# A nanobody against the ribonuclease P protein, mutant by mutant

A proline in a surface loop is the landmark of this binding site, with two glutamates and a leucine just before it in the chain. It belongs to the target, the ribonuclease P protein component from Actinomycetes, and the binder is a nanobody (VHH). All structures and binding outcomes here are computed, and none has been measured.

Target sequence: MLPAAHRLTDSDAFRLTVRSGRRAGTRLLVVHLLVEESADQQPAQVGFTVSKAVGNAVVRNRVKRRLRHLTREHLSTLEELPGRVTMVVRALPASATATSAELGNDLQHSLGRLLGARVPA

Starting nanobody: EVQLLESGGGEVQPGGSLRLSCAASGFTISDYIMSWYRQAPGKQREWVSVILYEGDTFYAESVKGRFTISRDNAKNTLYLQMSSLRAEDTAVYYCVRPDRSKSSRGRERAFYWGQGTLVTVKP

Computed backbone of the complex, before any changes:
Amino acid sequence: MLPAAHRLTDSDAFRLTVRSGRRAGTRLLVVHLLVEESADQQPAQVGFTVSKAVGNAVVRNRVKRRLRHLTREHLSTLEELPGRVTMVVRALPASATATSAELGNDLQHSLGRLLGARVPA
Amino acid sequence: EVQLLESGGGEVQPGGSLRLSCAASGFTISDYIMSWYRQAPGKQREWVSVILYEGDTFYAESVKGRFTISRDNAKNTLYLQMSSLRAEDTAVYYCVRPDRSKSSRGRERAFYWGQGTLVTVKP
């Protein structure tokens, strides 16, 4: 479960992250990462979106739940970034049949590309 | 012991340039995401720029195109090249490194901060 302090709930911030963030994608998912100037030291916030092509509501909710769980493992890495950090993870259609291990590997790979390789365990 | 020592601040006219340096000791600078922050009088500290593990960079929108973050791994030193300076760039500038011992526990973000170097842009 992703802690409440790390949940991206501001729809304007969500849209800005997707529109203006740096992106790195795999066959299973796309990660958008935005670092902004900010006066406040907020925790990094993460949002999730699942393409309608992934499947019905049951499938999409399952994929989103898995991604939330997997992303929890990377929060400490995101907290090394300065400023206001927002991230959006977008599931692609192939994620419907992916295992949690495959999703985790692709998430780690995308983060490594965005951060320049080091993703702490 | 982690130490960050900023230098290079001073007075400059609008449109001028300065290069800030941050000498790091007690750790290897390329092992960390390194940042510059600034704090103007009466304001909260704000992020300016970050350099990632393999040298990719992000900039605050207010400084994009005018400031360049870089590092010299052999000298263990972080830099901020500032150009086209404006009055609103007047601030104390801080070199910043993550504090992994505190942030790895899922608490608030924690950083080591330098002492700061003052940049004043005056007509």

Numbering runs sequentially along each chain and follows no antibody scheme. In the starting model, the binder's Ser35, Tyr37, Trp47 and Val50 surround the landmark, target Pro82. CDR2 reaches target Arg22 and the helix end at target Leu115, while CDR3 faces target Glu79 and Glu80. Every replacement is made in the binder, on the running best, which is initially this starting design.

## 1. p.Tyr53Val and p.Phe111Gly

All told, the mutant with p.Tyr53Val and p.Phe111Gly is predicted to bind the target far more weakly. In CDR2, Tyr53 hydrogen-bonds to target Glu80 and lies against target Leu115, Gly116 and Arg118. In CDR3, Phe111 only grazes target Gln41 and the target stretch from Glu79 to Pro82.

The mutant cannot be placed reliably, so its contacts are unknown. Valine lacks tyrosine's reach and hydroxyl, and glycine may loosen CDR3, so either could be responsible.

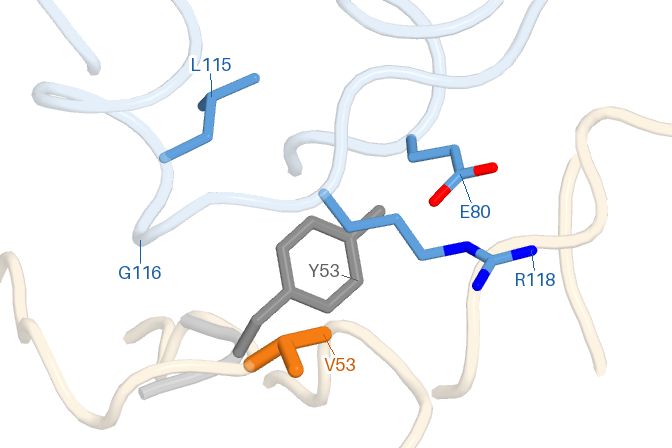
The p.Tyr53Val replacement is laid onto the earlier pose, with the old side chain gray, the new one orange, and target Glu80, Leu115, Gly116 and Arg118 blue. Only one of the repeated predictions is pictured each time, with dashes for its possible hydrogen bonds; the text follows the consensus of the predictions, so the two can differ.

## 2. p.Ser35Arg and p.Glu54His

Once p.Ser35Arg and p.Glu54His are introduced, the nanobody is expected to become a much weaker binder. Beforehand, Ser35 in CDR1 rests on target Pro82, and Glu54 in CDR2 rests on target Gly116. No trustworthy pose emerges afterward. A long, charged arginine plausibly overfills the space beside the proline, although the histidine may also contribute.

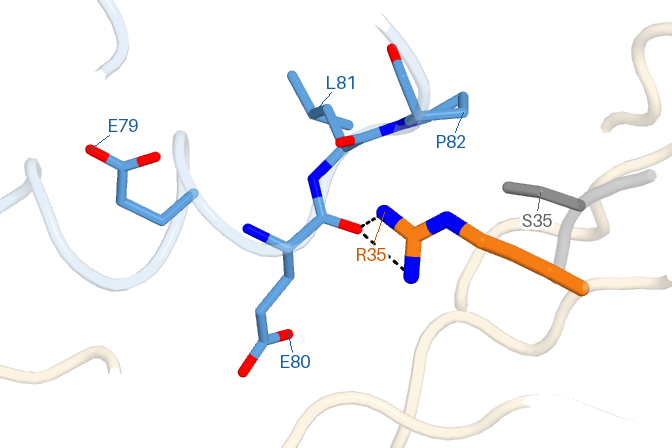
The p.Ser35Arg replacement is shown with target Glu79, Glu80, Leu81 and Pro82.

## 3. p.Phe58Trp and p.Pro98Asn

The mutant carrying p.Phe58Trp and p.Pro98Asn is computed to bind far less tightly than the running best. Phe58 in CDR2 sits against target Arg22 and Val35, and Pro98 in CDR3 against target Glu80. The new complex is too uncertain to interpret. Tryptophan may be too bulky here, or losing proline's rigid ring may unsettle the base of CDR3.

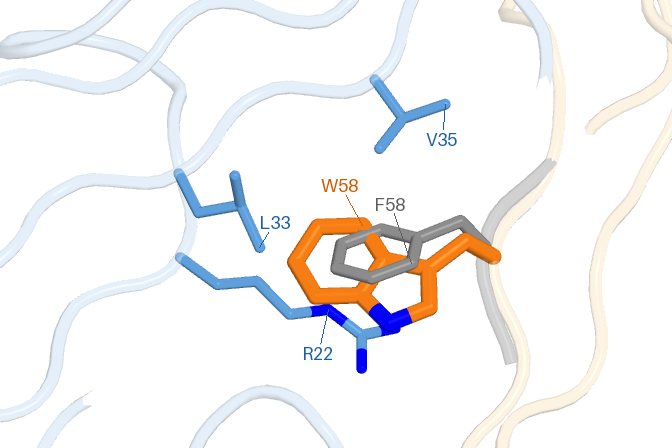
The p.Phe58Trp replacement is overlaid on the earlier pose beside target Arg22, Leu33 and Val35.

## 4. p.Arg107Gly and p.Arg109Lys

Taken together, p.Arg107Gly and p.Arg109Lys give stronger predicted binding. In CDR3, Arg109 forms a salt bridge with target Glu79 and hydrogen-bonds to the target backbone at Gln42, Leu81 and Gly83. Lysine, still positive, keeps the salt bridge but only the Leu81 backbone bond. Binder Arg107 has no lasting contact, whereas glycine brushes target His6, Pro43 and Glu79.

Elsewhere, binder Tyr53 gains a backbone-to-backbone hydrogen bond with target Leu115 and packing against target Ala117. A less bulky CDR3 may let the nanobody settle better, though neither replacement can be credited alone. Both are carried forward.

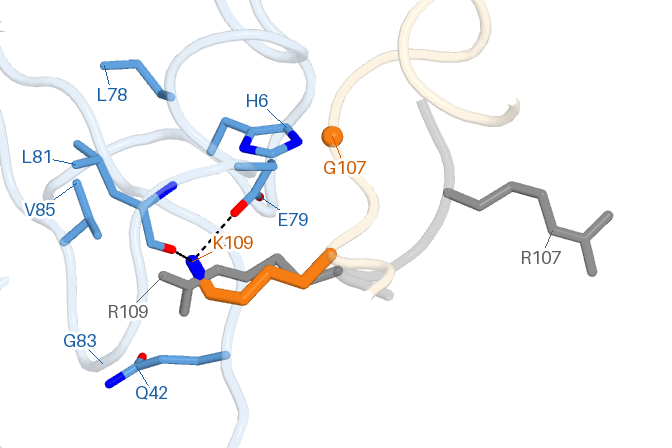
The p.Arg109Lys and p.Arg107Gly replacements appear with target residues including His6, Gln42, Glu79, Leu81 and Gly83.

## 5. p.Ser103Tyr and p.Glu108Arg

With p.Ser103Tyr and p.Glu108Arg in place, the nanobody becomes a weaker binder in the prediction. In CDR3, Ser103 skims target Ser76, while tyrosine packs against both that residue and target Glu79. Binder Glu108 lightly touches target Glu79, but arginine finds no steady partner.

Binder Lys109 gains a hydrogen bond to the backbone of target Gly83, and binder Tyr53 loses its packing on target Ala117. These contacts do not readily explain the decline, and neither replacement is kept.

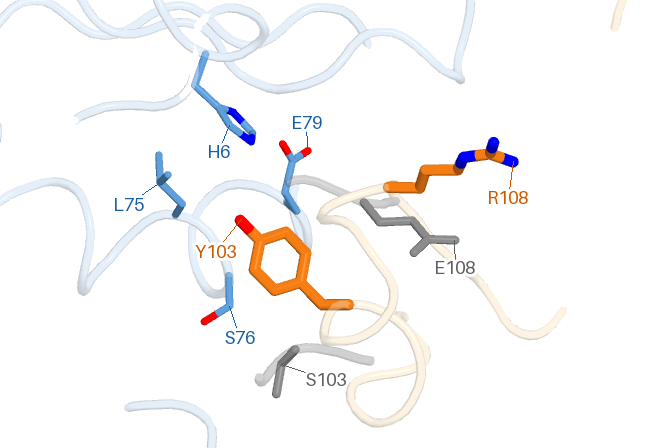
The p.Ser103Tyr and p.Glu108Arg replacements are shown with the old binder laid onto the new pose, near target His6, Leu75, Ser76 and Glu79.

## 6. p.Phe58Ile

The p.Phe58Ile mutant is predicted to bind more tightly than the running best. Phenylalanine presses on target Arg22 and Val35, whereas the smaller isoleucine only grazes them. Target Arg22 also changes partners, giving up a hydrogen bond to the backbone of binder Thr57 and forming a salt bridge with binder Asp56.

Removing the ring may give the arginine room to reach that aspartate. This reading also fits mutant 3, where a larger ring accompanies a predicted loss. Ile58 joins the running best.

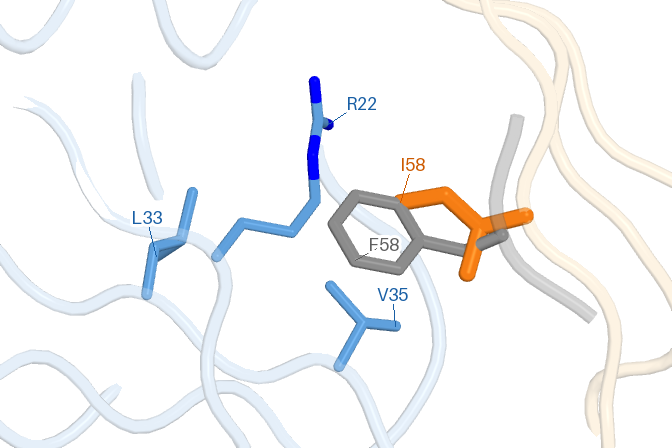
The p.Phe58Ile replacement is shown beside target Arg22, Leu33 and Val35.

## 7. p.Ser35Gly and p.Leu52Ser

Overall, the mutant with p.Ser35Gly and p.Leu52Ser is modelled as binding far more weakly. Binder Ser35 contacts target Pro82 and binder Leu52 contacts target Leu115, but neither smaller residue holds on to the target. The pose shifts, separating binder Tyr53 from target Leu115 and breaking the salt bridge to target Arg22, while binder Phe111 comes to rest on target Pro82. One or both original side chains probably help seat the nanobody.

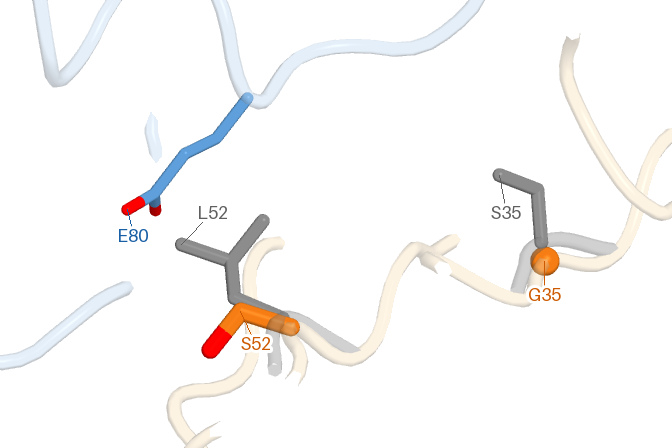
The p.Leu52Ser and p.Ser35Gly replacements appear with target Glu80, with the old binder laid onto the new pose.

## 8. p.Tyr53Leu and p.Phe111Ala

Once p.Tyr53Leu and p.Phe111Ala are made, predicted binding becomes much weaker. Binder Leu53 keeps the backbone bond with target Leu115 and lies against target Gly116 and Arg118. However, it loses tyrosine's hydrogen bond to target Glu80 and its packing on target Leu115 and Ala117. Binder Ala111 loses phenylalanine's light contacts. Hydrophobic bulk alone may be insufficient at position 53, though the second replacement clouds that inference.

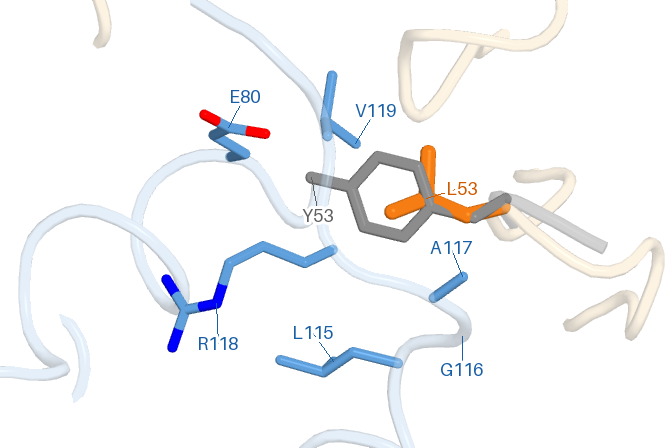
The p.Tyr53Leu replacement is shown with target Glu80 and the target stretch from Leu115 to Val119.

## 9. p.Tyr53Thr and p.Asp56Leu

The mutant combining p.Tyr53Thr and p.Asp56Leu is expected to bind far less tightly than the running best. Threonine has a hydroxyl but seems too short to reach target Glu80, and it merely brushes target Gly116 and Ala117. Uncharged leucine cannot keep the salt bridge with target Arg22.

The losses spread beyond CDR2: binder Ser35 leaves target Pro82, binder Tyr37 loses its bond to the backbone of target Gly83, and binder Arg100 stops packing on target Glu80.

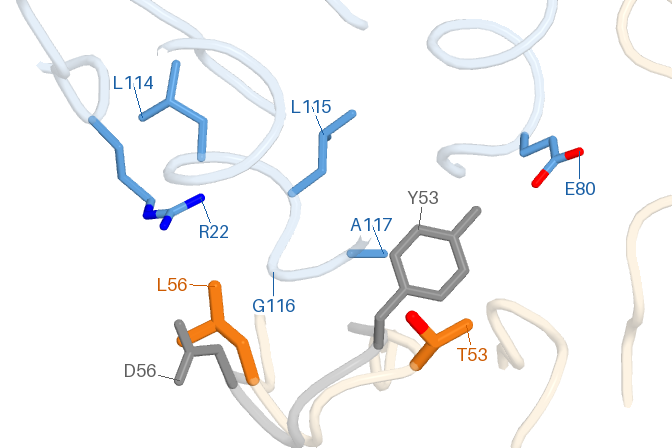
The p.Tyr53Thr and p.Asp56Leu replacements appear with target Arg22, Glu80 and Leu114 through Ala117.

## 10. p.Leu52Asn and p.Gly107Ala

All told, p.Leu52Asn with p.Gly107Ala gives far weaker computed binding. In the running best, binder Leu52 meets target Leu115, and binder Gly107 skims target His6 and Glu79. The mutant has no dependable pose. Polar asparagine is a poor partner for leucine, and mutant 7 likewise puts a polar residue here, so position 52 is the likelier cause, without being isolated.

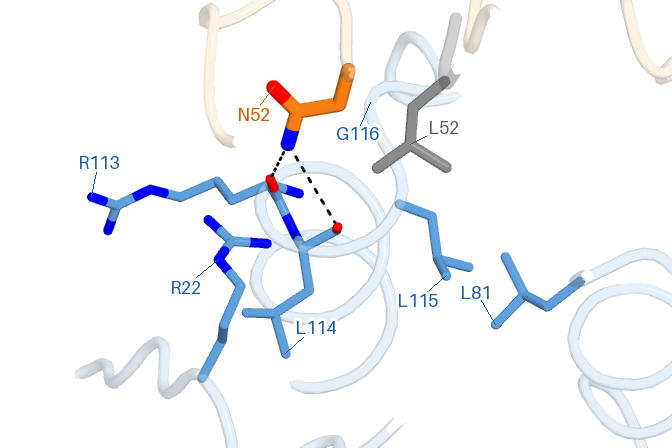
The p.Leu52Asn replacement is shown with target Arg22, Leu81 and Arg113 through Gly116.

## 11. p.Ile29Val and p.Phe111Leu

After p.Ile29Val and p.Phe111Leu are introduced, the nanobody is predicted to be a weaker binder. Position 29 in CDR1 has no steady target contact in either form. Binder Leu111 loses the glancing contacts of the ring, and binder Tyr37 loses its bond to target Gly83, although binder Ile33 gains contact with target Glu80. Phe111 may support neighbouring binder residues, but an internal effect of Val29 remains possible.

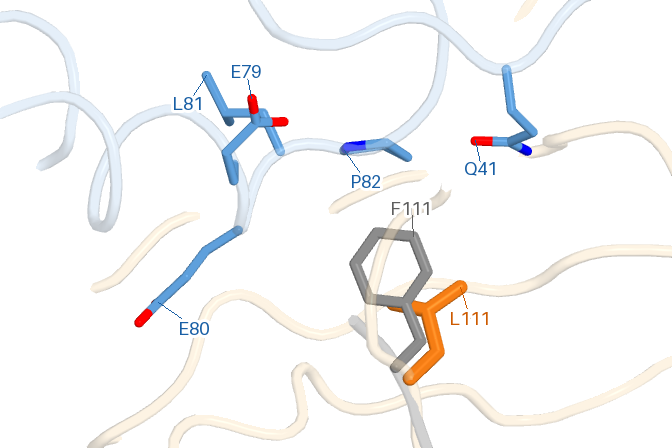
The p.Phe111Leu replacement appears with target Gln41 and Glu79 through Pro82.

## 12. p.Ile33Arg

The p.Ile33Arg mutant is computed to bind much less tightly than the running best. Ile33 in CDR1 nestles against target Leu81, and with arginine there the nanobody cannot be positioned with confidence. This single replacement accounts for the loss, probably because it forces a long, charged side chain into a compact hydrophobic contact.

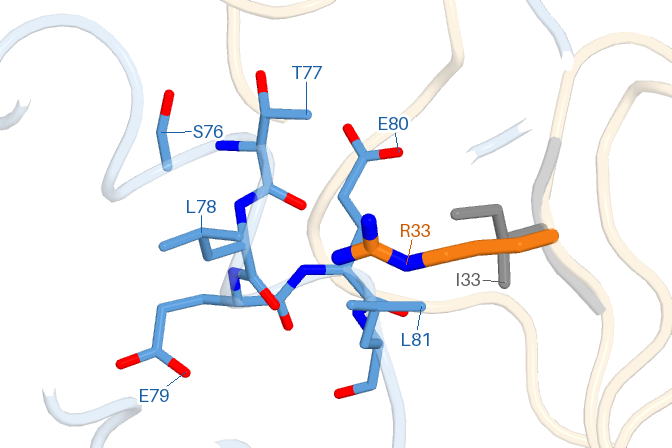
The p.Ile33Arg replacement is laid onto the earlier pose alongside target Ser76 through Leu81.

## 13. p.Tyr53Met and p.Phe111Asn

Altogether, the mutant with p.Tyr53Met and p.Phe111Asn is predicted to bind far more weakly. Methionine keeps the backbone bond with target Leu115 and the packing on target Gly116 and Ala117, but it neither bonds to target Glu80 nor packs against target Leu115. Binder Asn111 makes no lasting contact. Binder Ser35 again leaves target Pro82, and the bond from binder Tyr37 to target Gly83 disappears. As in mutant 8, preserving the backbone bond appears insufficient when both aromatic rings are gone.

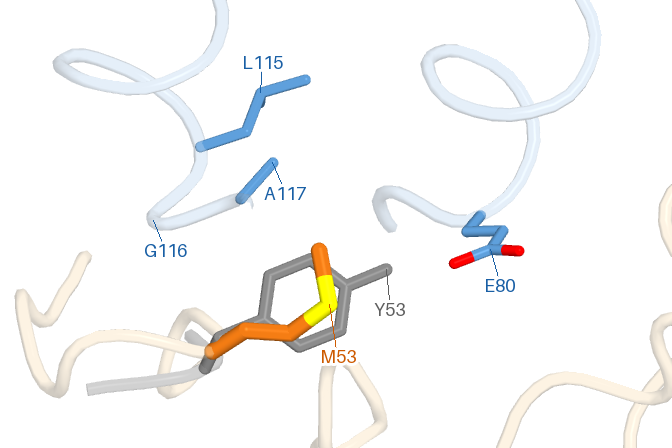
The p.Tyr53Met replacement is shown with target Glu80, Leu115, Gly116 and Ala117.

## 14. p.Gly106Leu and p.Glu108Arg

Once p.Gly106Leu and p.Glu108Arg are introduced, predicted binding is about the same. In CDR3, leucine loses glycine's faint contact with target His6. Arginine grazes target Glu79, as glutamate does, and also target Pro43. New hydrogen bonds join binder Trp47 to the backbone of target Glu36, and the backbone of binder Gly107 to target His6, with no evident net benefit. Both replaced positions seem peripheral, and the running best stays unchanged.

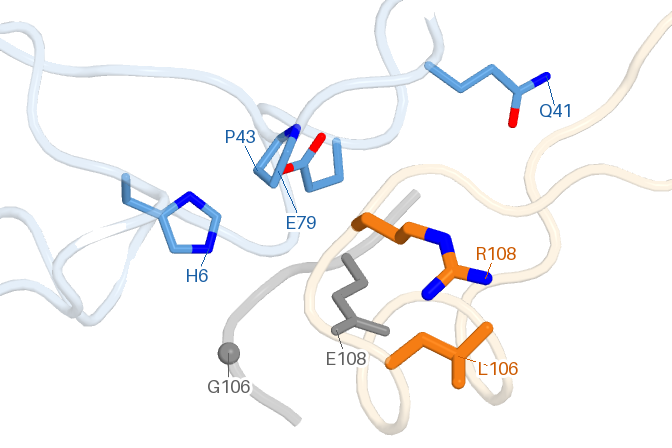
The p.Glu108Arg and p.Gly106Leu replacements appear with target His6, Gln41, Pro43 and Glu79.

## 15. p.Glu54Gly and p.Gly107Asn

The mutant bearing p.Glu54Gly and p.Gly107Asn is predicted to bind far more tightly than the running best. In CDR2, glycine gives up glutamate's packing on target Gly116 but keeps the backbone-to-backbone bond, which needs no side chain. In CDR3, Gly107 only brushes target His6 and Glu79, whereas Asn107 packs against target Leu75 and hydrogen-bonds through its backbone to target His6.

Glycine may ease the CDR2 turn, and asparagine may anchor CDR3, but their shares cannot be separated. Both are carried forward.

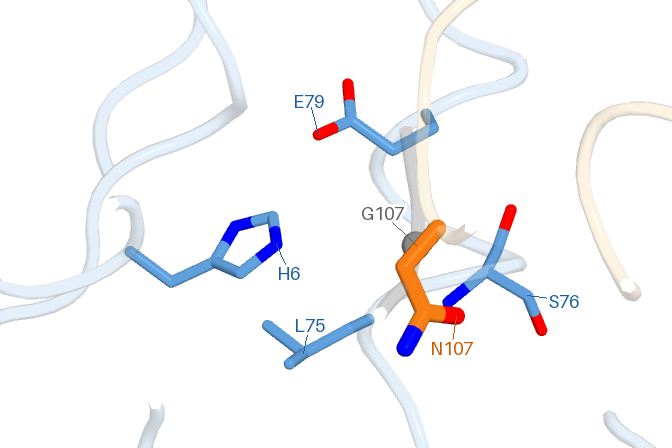
The p.Gly107Asn replacement is shown with target His6, Leu75, Ser76 and Glu79.

## What this target wants from a binder

Mutant 15 is the overall best, with a confidently modelled interface and far stronger predicted binding than the start. It differs from the start by p.Glu54Gly, p.Phe58Ile, p.Arg107Asn and p.Arg109Lys.

Final nanobody: EVQLLESGGGEVQPGGSLRLSCAASGFTISDYIMSWYRQAPGKQREWVSVILYGGDTIYAESVKGRFTISRDNAKNTLYLQMSSLRAEDTAVYYCVRPDRSKSSRGNEKAFYWGQGTLVTVKP

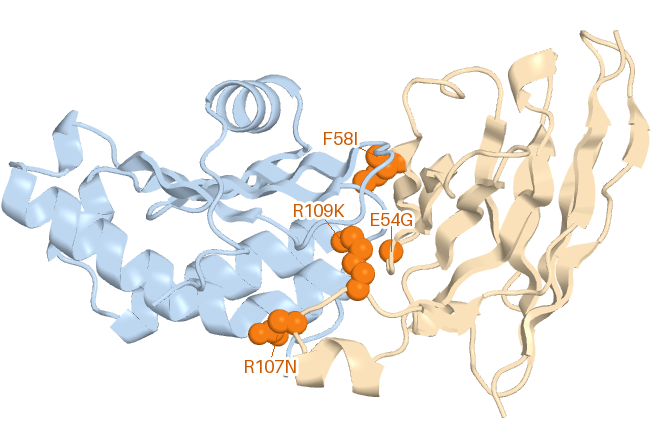
The whole final complex is shown with the target pale blue, the binder pale orange, and the side chains that differ from the start as orange spheres.

The predictions favor a close fit around target Leu81 and Pro82, supplied by the binder's hydrophobic Ile33 and small Ser35, together with its untested Tyr37, Trp47 and Val50. In CDR2 they favor hydrophobic Leu52 against target Leu115, and Tyr53, whose ring covers that helix end while its hydroxyl reaches target Glu80. Target Arg22 appears best served by the binder's acidic Asp56 beside a medium-sized Ile58. The favored binder also has Gly54 in the CDR2 turn, Asn107 near target His6 and Leu75, and positive Arg100 and Lys109 paired with target Glu80 and Glu79, respectively.

In the binder, the predictions argue against arginine at 33, arginine or glycine at 35, polar residues at 52, large rings at 58, and removal of the aromatic rings at 53 and 111. Only the preferences at 33 and 58 rest on single replacements, so the others are more tentative.